Reading a minibinder against a Spiroplasma phosphatase

A cysteine in the signature loop of the tyrosine phosphatase family is the landmark of this site. The target is a tyrosine specific protein phosphatases domain-containing protein from Spiroplasma, possibly just one domain of it.

Target sequence: MSRNSDSLIDINAAEELDQSSDLSQQKLFMNPIKTEENVQYFSFPFPDFIFTDQKINIQQIKEILKLLDYYINLKDENVYLHCVQGINRSASVAFMFCVINNIVDNNNFETAFTAFKTIYPEIEPTPGWELFLKKRFPYKNLVS

Starting binder: QEYHIIPIPLNFKNPKKLEKSTKRVTKIMERRAKKKGSPVKAFNAKEFKKRSKALIKRLKALQ

A model of the two together, with the target as the first chain:
């Protein structure tokens, strides 16, 4: 009877670390690209240094947020999200998740971002990611 | 190219769970970085532990 204490959900958000094409796996929603010893690996390859929000794949954002909701809120698994430095891509997704889940004040973007920086001061979105975060706030249409 | 990744724990509502799992995750991530064919050659355990400990402390303060 193996249970949640042994499970780990490992989510990649960096396009340069993506192994999906190397493994010749078809990406299906909610399917890990690799499973090993109670670790489920997911990959959402996002670009890092971009100047426009249009380079961010909205469907992949919706999918990663739904995955986070499922494994954190419904399954209560250990969930770890990474890119490379934990500053832009993974931090931006974490911020959106916190806004959606009312972990930070979602009155407006500036208030929410300031509150999140109190928790995770390392966040520093690049210009394209910052535009996305401002434009899509409070992210409710990304989770419905 | 060698990448030194720094994961973010996302179980923000349960800082006690994060505290327990951080050590296990460190071992798993170090093992993964050593596997053949992995583009991730390294895991920045020091920075991960530093950020995670600080994050856990800050989350507990919100409760």
């Amino acid at each position: 009877m193996s249970r949640n204490s042994d499970s780990l959900i490992d989510i990649n958000a960096a396009e340069e670390l993506d192994q999906s094409s190397d493994l010749s796996q078809q990406k299906l929603f909610m399917n890990p690209i690799k499973t090993e010893e109670n670790v489920q690996y997911f990959s959402f390859p996002f670009p890092d240094f971009i100047f426009t929000d249009q380079k961010i794949n909205i469907q992949q954002i919706k999918e990663i947020l739904k995955l986070l909701d499922y494994y954190i809120n419904l399954k209560d698994e250990n969930v770890y999200l990474h890119c490379v430095q934990g500053i832009n891509r993974s931090a931006s997704v974490a911020f959106m998740f916190c806004v959606i889940n009312n972990i930070v004040d979602n009155n407006n973007f500036e208030t929410a971002f300031t509150a999140f920086k109190t928790i995770y001061p390392e966040i520093e979105p690049t210009p394209g990611w910052e535009l996305f975060l401002k434009k899509r706030f409070p992210y409710k249409n990304l989770v419905s | 190219q060698e990448y030194h990744i720094i994961p973010i724990p996302l179980n923000f509502k349960n800082p006690k769970k994060l505290e327990k799992s951080t050590k296990r995750v460190t071992k798993i991530m170090e093992r993964r970085a050593k596997k053949k064919g992995s583009p991730v050659k390294a895991f920045n355990a020091k920075e991960f532990k530093k950020r995670s400990k600080a994050l856990i402390k800050r989350l507990k303060a919100l409760q």

All structures and binding changes here are computed predictions, not measurements. The 63-residue binder lays a short strand along target V79 to L81, with two helices following it. Each trial mutates the parent, the best design so far.

Trial 1. What does L59R, in the binder's second helix, do?

Result: It is predicted to weaken binding greatly. Leucine rests against target I119, which arginine only grazes. A charged side chain is probably a poor partner for that hydrocarbon surface.

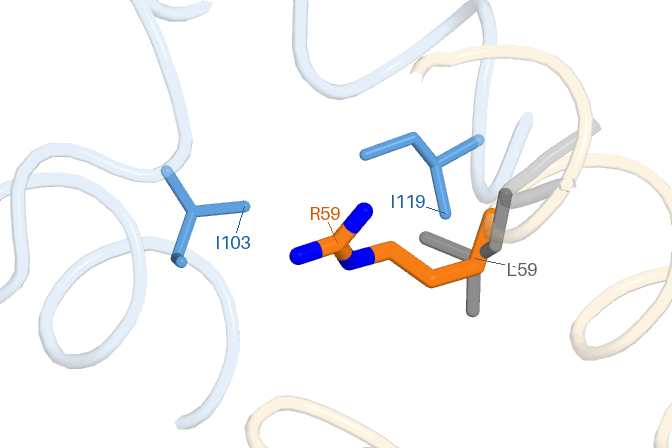
L59R near target I103 and I119, with the old side chain gray, the new one orange and target residues blue. In every panel, a dashed line is a polar contact in that particular model; a bond that most other predictions lack is treated as absent in the text.

Trial 2. How do the loop mutations I6V and K13Q fare together?

Result: The pair is predicted to strengthen binding and becomes the parent. Valine keeps the backbone hydrogen bond to target V84 and the contact with Q85. Glutamine stays against target I103 but leaves N101. These small shifts do not reveal which mutation helps.

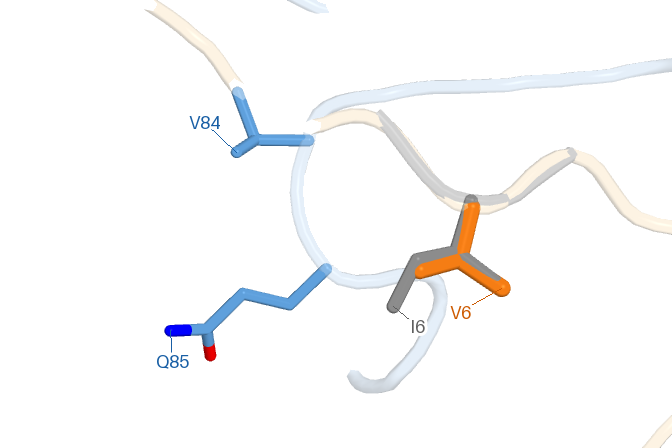
I6V beside target V84 and Q85.

Trial 3. What follows from N11V, just past the binder's strand?

Result: Predicted binding weakens sharply. Asparagine hydrogen-bonds to the backbone of target E77 and V79, whereas valine makes no lasting contact. Its side chain cannot form hydrogen bonds, which likely explains the loss.

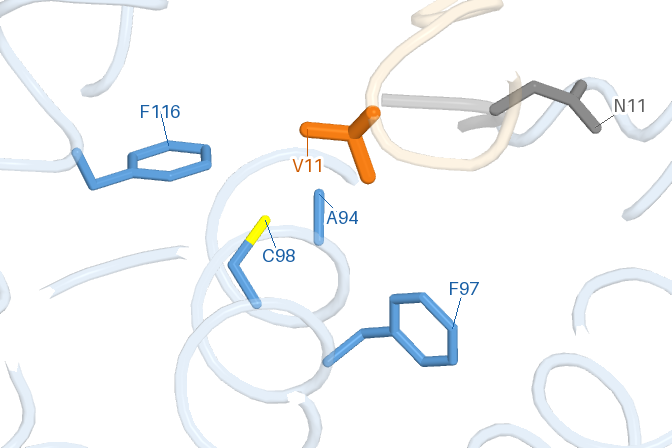
N11V with target A94, F97, C98 and F116, the old binder overlaid on the new pose.

Trial 4. What about I8Y in the strand, with S21L in the first helix?

Result: Together they are predicted to weaken binding. I8 bonds to the backbone of target L81 and nestles among G86, S90, A91 and Y120; tyrosine instead touches V79, and the binder shifts. Leucine also loses serine's hydrogen bond to target Y80. The ring may be too bulky, but either mutation could be responsible.

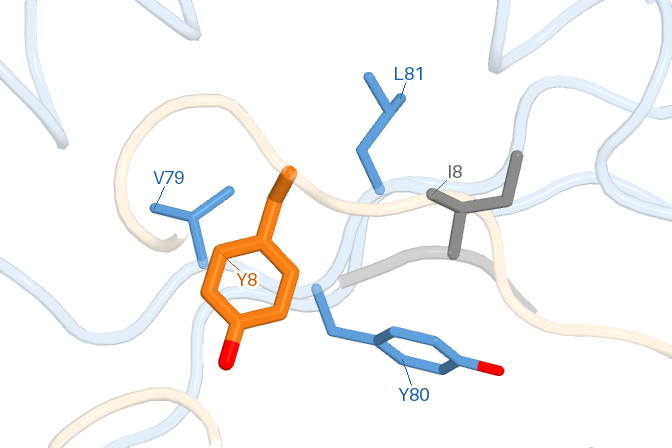
I8Y with target V79, Y80 and L81, the old binder overlaid on the new pose.

Trial 5. How does L59A compare with the parent?

Result: A large weakening of binding is predicted. Alanine is nonpolar but no longer holds contact with target I119. Taken with L59R, this suggests the position needs both hydrophobic character and enough bulk.

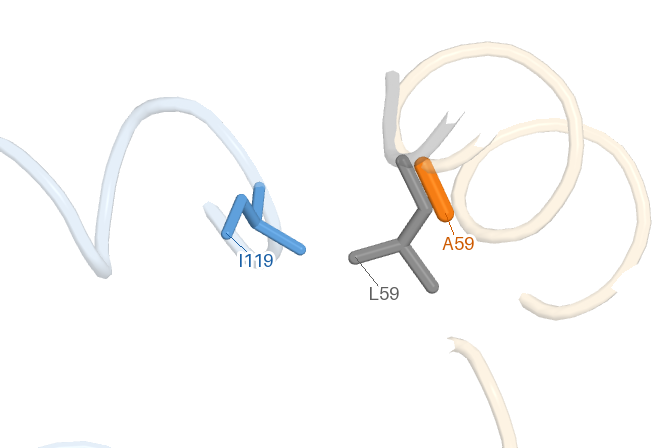
L59A near target I119.

Trial 6. What happens with K17E and R51K, one in each helix?

Result: This combination is predicted to weaken binding substantially. Glutamate gives up K17's salt bridge and backbone hydrogen bond to target D76, bringing negative charge toward an acidic loop. Lysine at 51 still touches target E122 but lacks arginine's hydrogen bonds to Y120 and the backbone of Q85 and G86. Both losses plausibly matter.

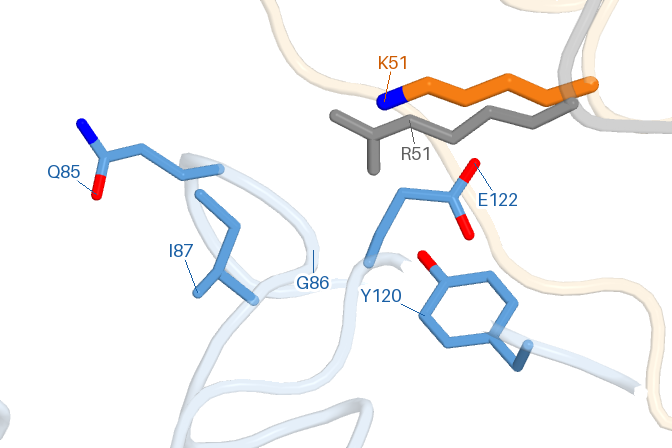
R51K among target Q85, G86, I87, Y120 and E122.

Trial 7. What is the effect of F12I, in the loop after the strand?

Result: Binding is predicted to weaken. Phenylalanine lies against target C98, I103, F116 and I119. Isoleucine keeps C98 and I103 but trades the others for F97 and N101. Hydrophobic character alone is evidently not enough here.

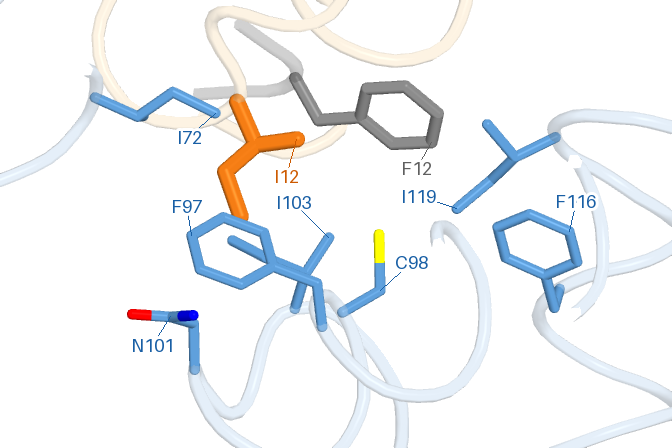
F12I among target F97, C98, N101, I103, F116 and I119.

Trial 8. How does F12K do alongside R32V, in the first helix?

Result: They are predicted to weaken binding severely, and no reliable bound arrangement emerges. Lysine puts a charge where the parent meets a nonpolar patch, and valine cannot form R32's salt bridge with target D10. Without a trustworthy structure, neither explanation can be checked.

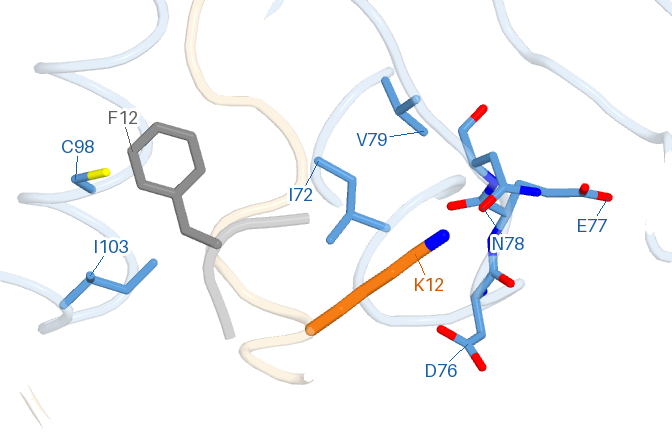
F12K overlaid on the parent's pose, near target I72, D76 to V79, C98 and I103.

Trial 9. What comes of I5Q, near the binder's N-terminus, with F48V in the second helix?

Result: The prediction is much weaker binding. Glutamine replaces isoleucine's packing against target H82 and V84 with hydrogen bonds to them, and touches L17. Valine loses phenylalanine's contact with target Y80. The new bonds may not repay the lost packing, though the mutations are not tested separately.

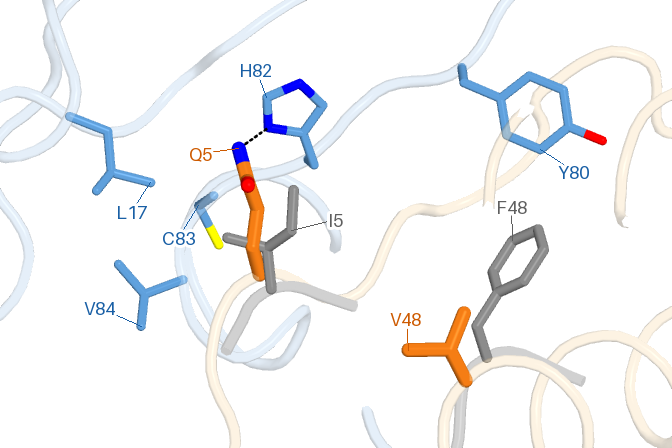
I5Q and F48V with target L17, Y80, H82, C83 and V84.

Trial 10. What if two loop positions become leucine, through V6L and F12L?

Result: Binding is predicted to weaken markedly. L6 loses the backbone hydrogen bond to target V84 and only skims that loop. L12 retains just target I103 from phenylalanine's patch. Both positions stay nonpolar, so shape is the likelier problem at one or both.

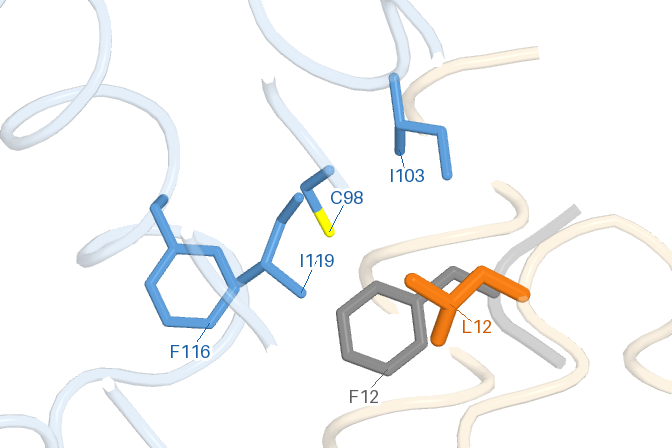
F12L near target C98, I103, F116 and I119.

Trial 11. How do P7G, just before the strand, and P39S, in the second helix, perform?

Result: The model predicts that they weaken binding. Glycine exchanges proline's contact with target H82 for a backbone hydrogen bond to Y80. Serine leaves target Q19 and bonds to K34. Removing prolines loosens a backbone, which may outweigh the new bonds.

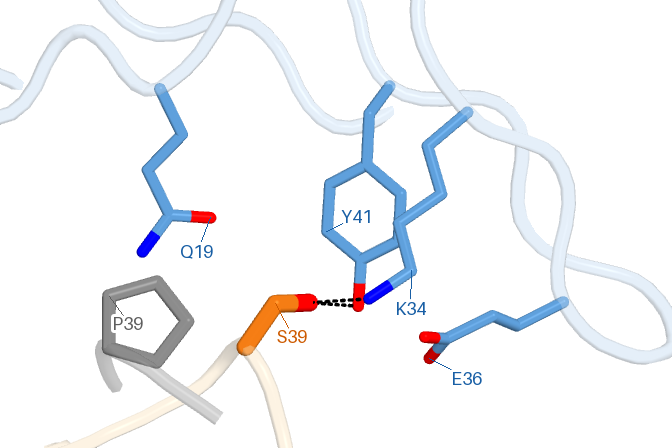
P39S with target Q19, K34, E36 and Y41, the old binder overlaid on the new pose.

Trial 12. What do the helix mutations I28L and L55M bring?

Result: They are predicted to weaken binding considerably. Leucine loses I28's packing against target L8 and V39 and merely brushes D6. Methionine keeps target I119 and adds Y120. The loss at 28 is the more visible suspect, but the pair cannot be untangled.

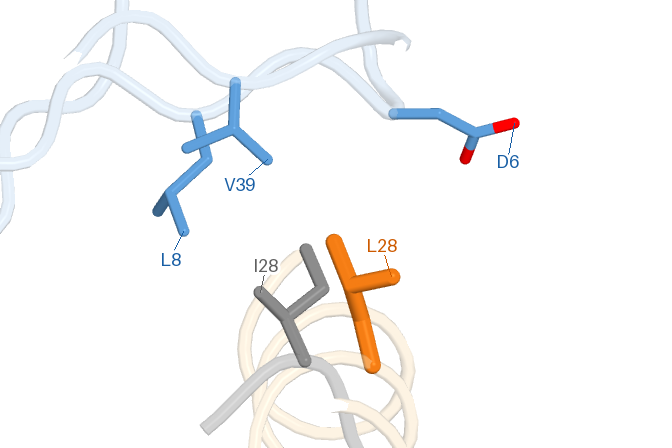
I28L near target D6, L8 and V39.

Trial 13. How does F12P turn out?

Result: It is predicted to strengthen binding, and it becomes the parent. Proline keeps target C98 and I103, releases F116 and I119, and gains F97. Binder N11 now hydrogen-bonds to target D76 and N78. F12I produces similar contacts yet does worse, so contacts alone do not explain the gain. Proline's ring may hold the loop in a suitable shape.

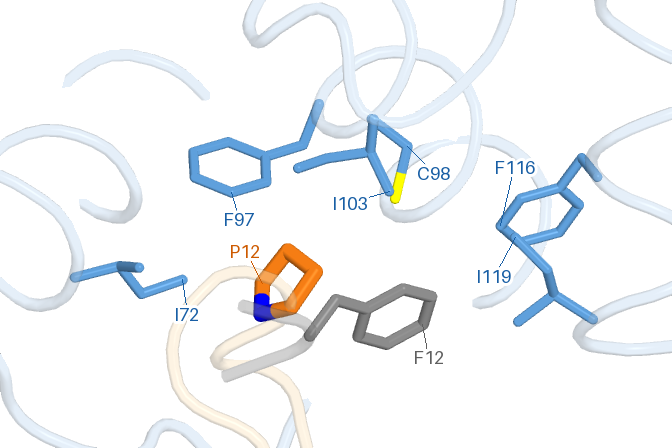
F12P among target I72, F97, C98, I103, F116 and I119.

Trial 14. What happens when N11K accompanies the loop mutation S38T?

Result: Predicted binding weakens drastically, with no dependable placement of the binder. In the parent, N11 bonds to target D76 and N78, while S38 scarcely reaches Q19. Given N11V, losing the compact asparagine is the likelier cause, although S38T may contribute.

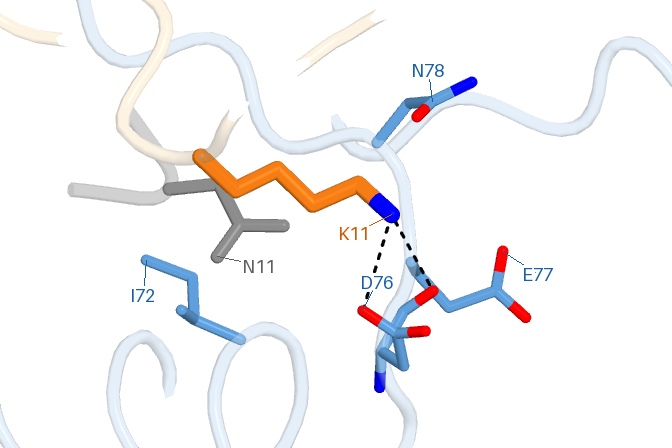
N11K near target I72, D76, E77 and N78.

Trial 15. What does P12G do?

Result: It is predicted to weaken binding by a wide margin. Glycine loses proline's contacts with target F97, C98 and I103, and the distant backbone bond from binder V6 to target V84 disappears too. This fits a need for both nonpolar contact and backbone restraint.

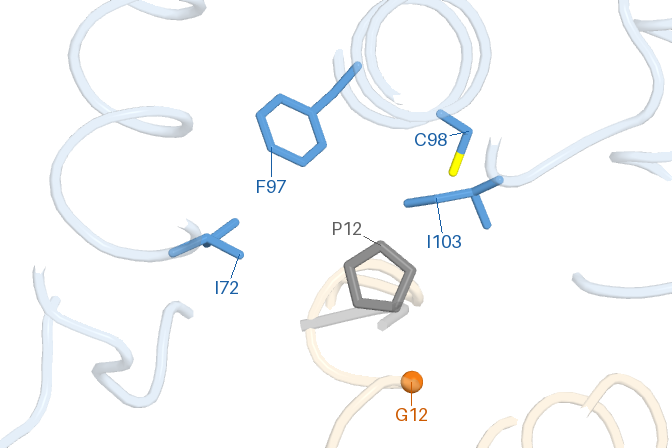
P12G near target I72, F97, C98 and I103.

Trial 16. How do R32L in the first helix and K41L in the second fare?

Result: The pair is predicted to strengthen binding and is kept. L32 gives up arginine's salt bridges with target D10 and E36 to lie against I33. Position 41 has no stable target contact before or after. Binder I5 gains target L17, F29 and M30. Better nonpolar packing may explain the gain, but neither mutation can be credited alone.

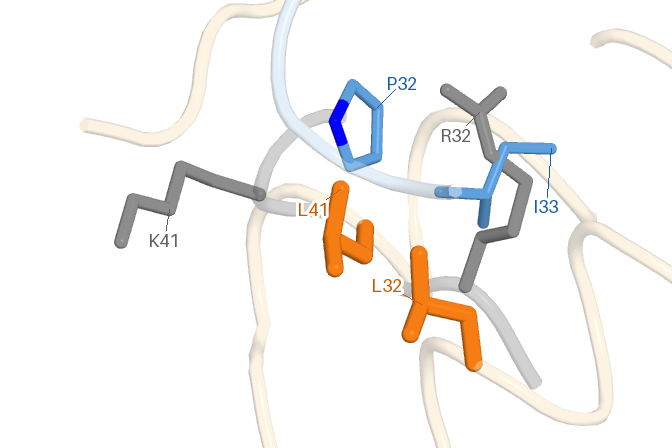
R32L with target P32 and I33, the old binder overlaid on the new pose.

This design is the overall best. It carries I6V, F12P, K13Q, R32L and K41L, and is predicted to bind much more strongly than the start, with a confidently modelled interface.

Final binder: QEYHIVPIPLNPQNPKKLEKSTKRVTKIMERLAKKKGSPVLAFNAKEFKKRSKALIKRLKALQ

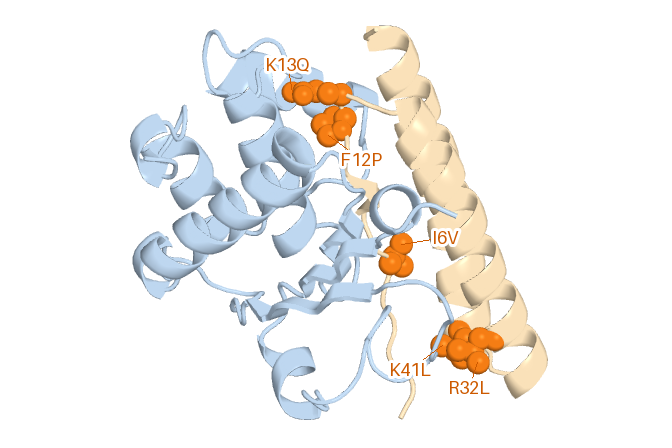
The final complex, with the target pale blue, the binder pale orange and side chains that differ from the start as orange spheres.

The predictions favor a binder whose backbone pairs with target V84, L81 and V79 through positions 6, 8 and 10. Aliphatic side chains carry this stretch: I5 by target L17, F29 and M30, I8 by S90 and A91, and L10 by L68 and A94. The clearest preferences are asparagine at 11, facing the target's acidic loop, and proline at 12, against target F97 and I103. Leucine at 59 beats arginine and alanine, although its contact with target I119 does not persist in the final model.

Paired mutations give softer support for K17 by target D76, F48 on Y80, R51 by Q85 and Y120, and L32 on I33. The predictions argue against valine at 11 and glycine or isoleucine at 12 and, less certainly, against tyrosine at 8, lysine at 11 or 12, and glutamate at 17. Even swaps between similar nonpolar side chains deserve caution, since this surface appears sensitive to shape.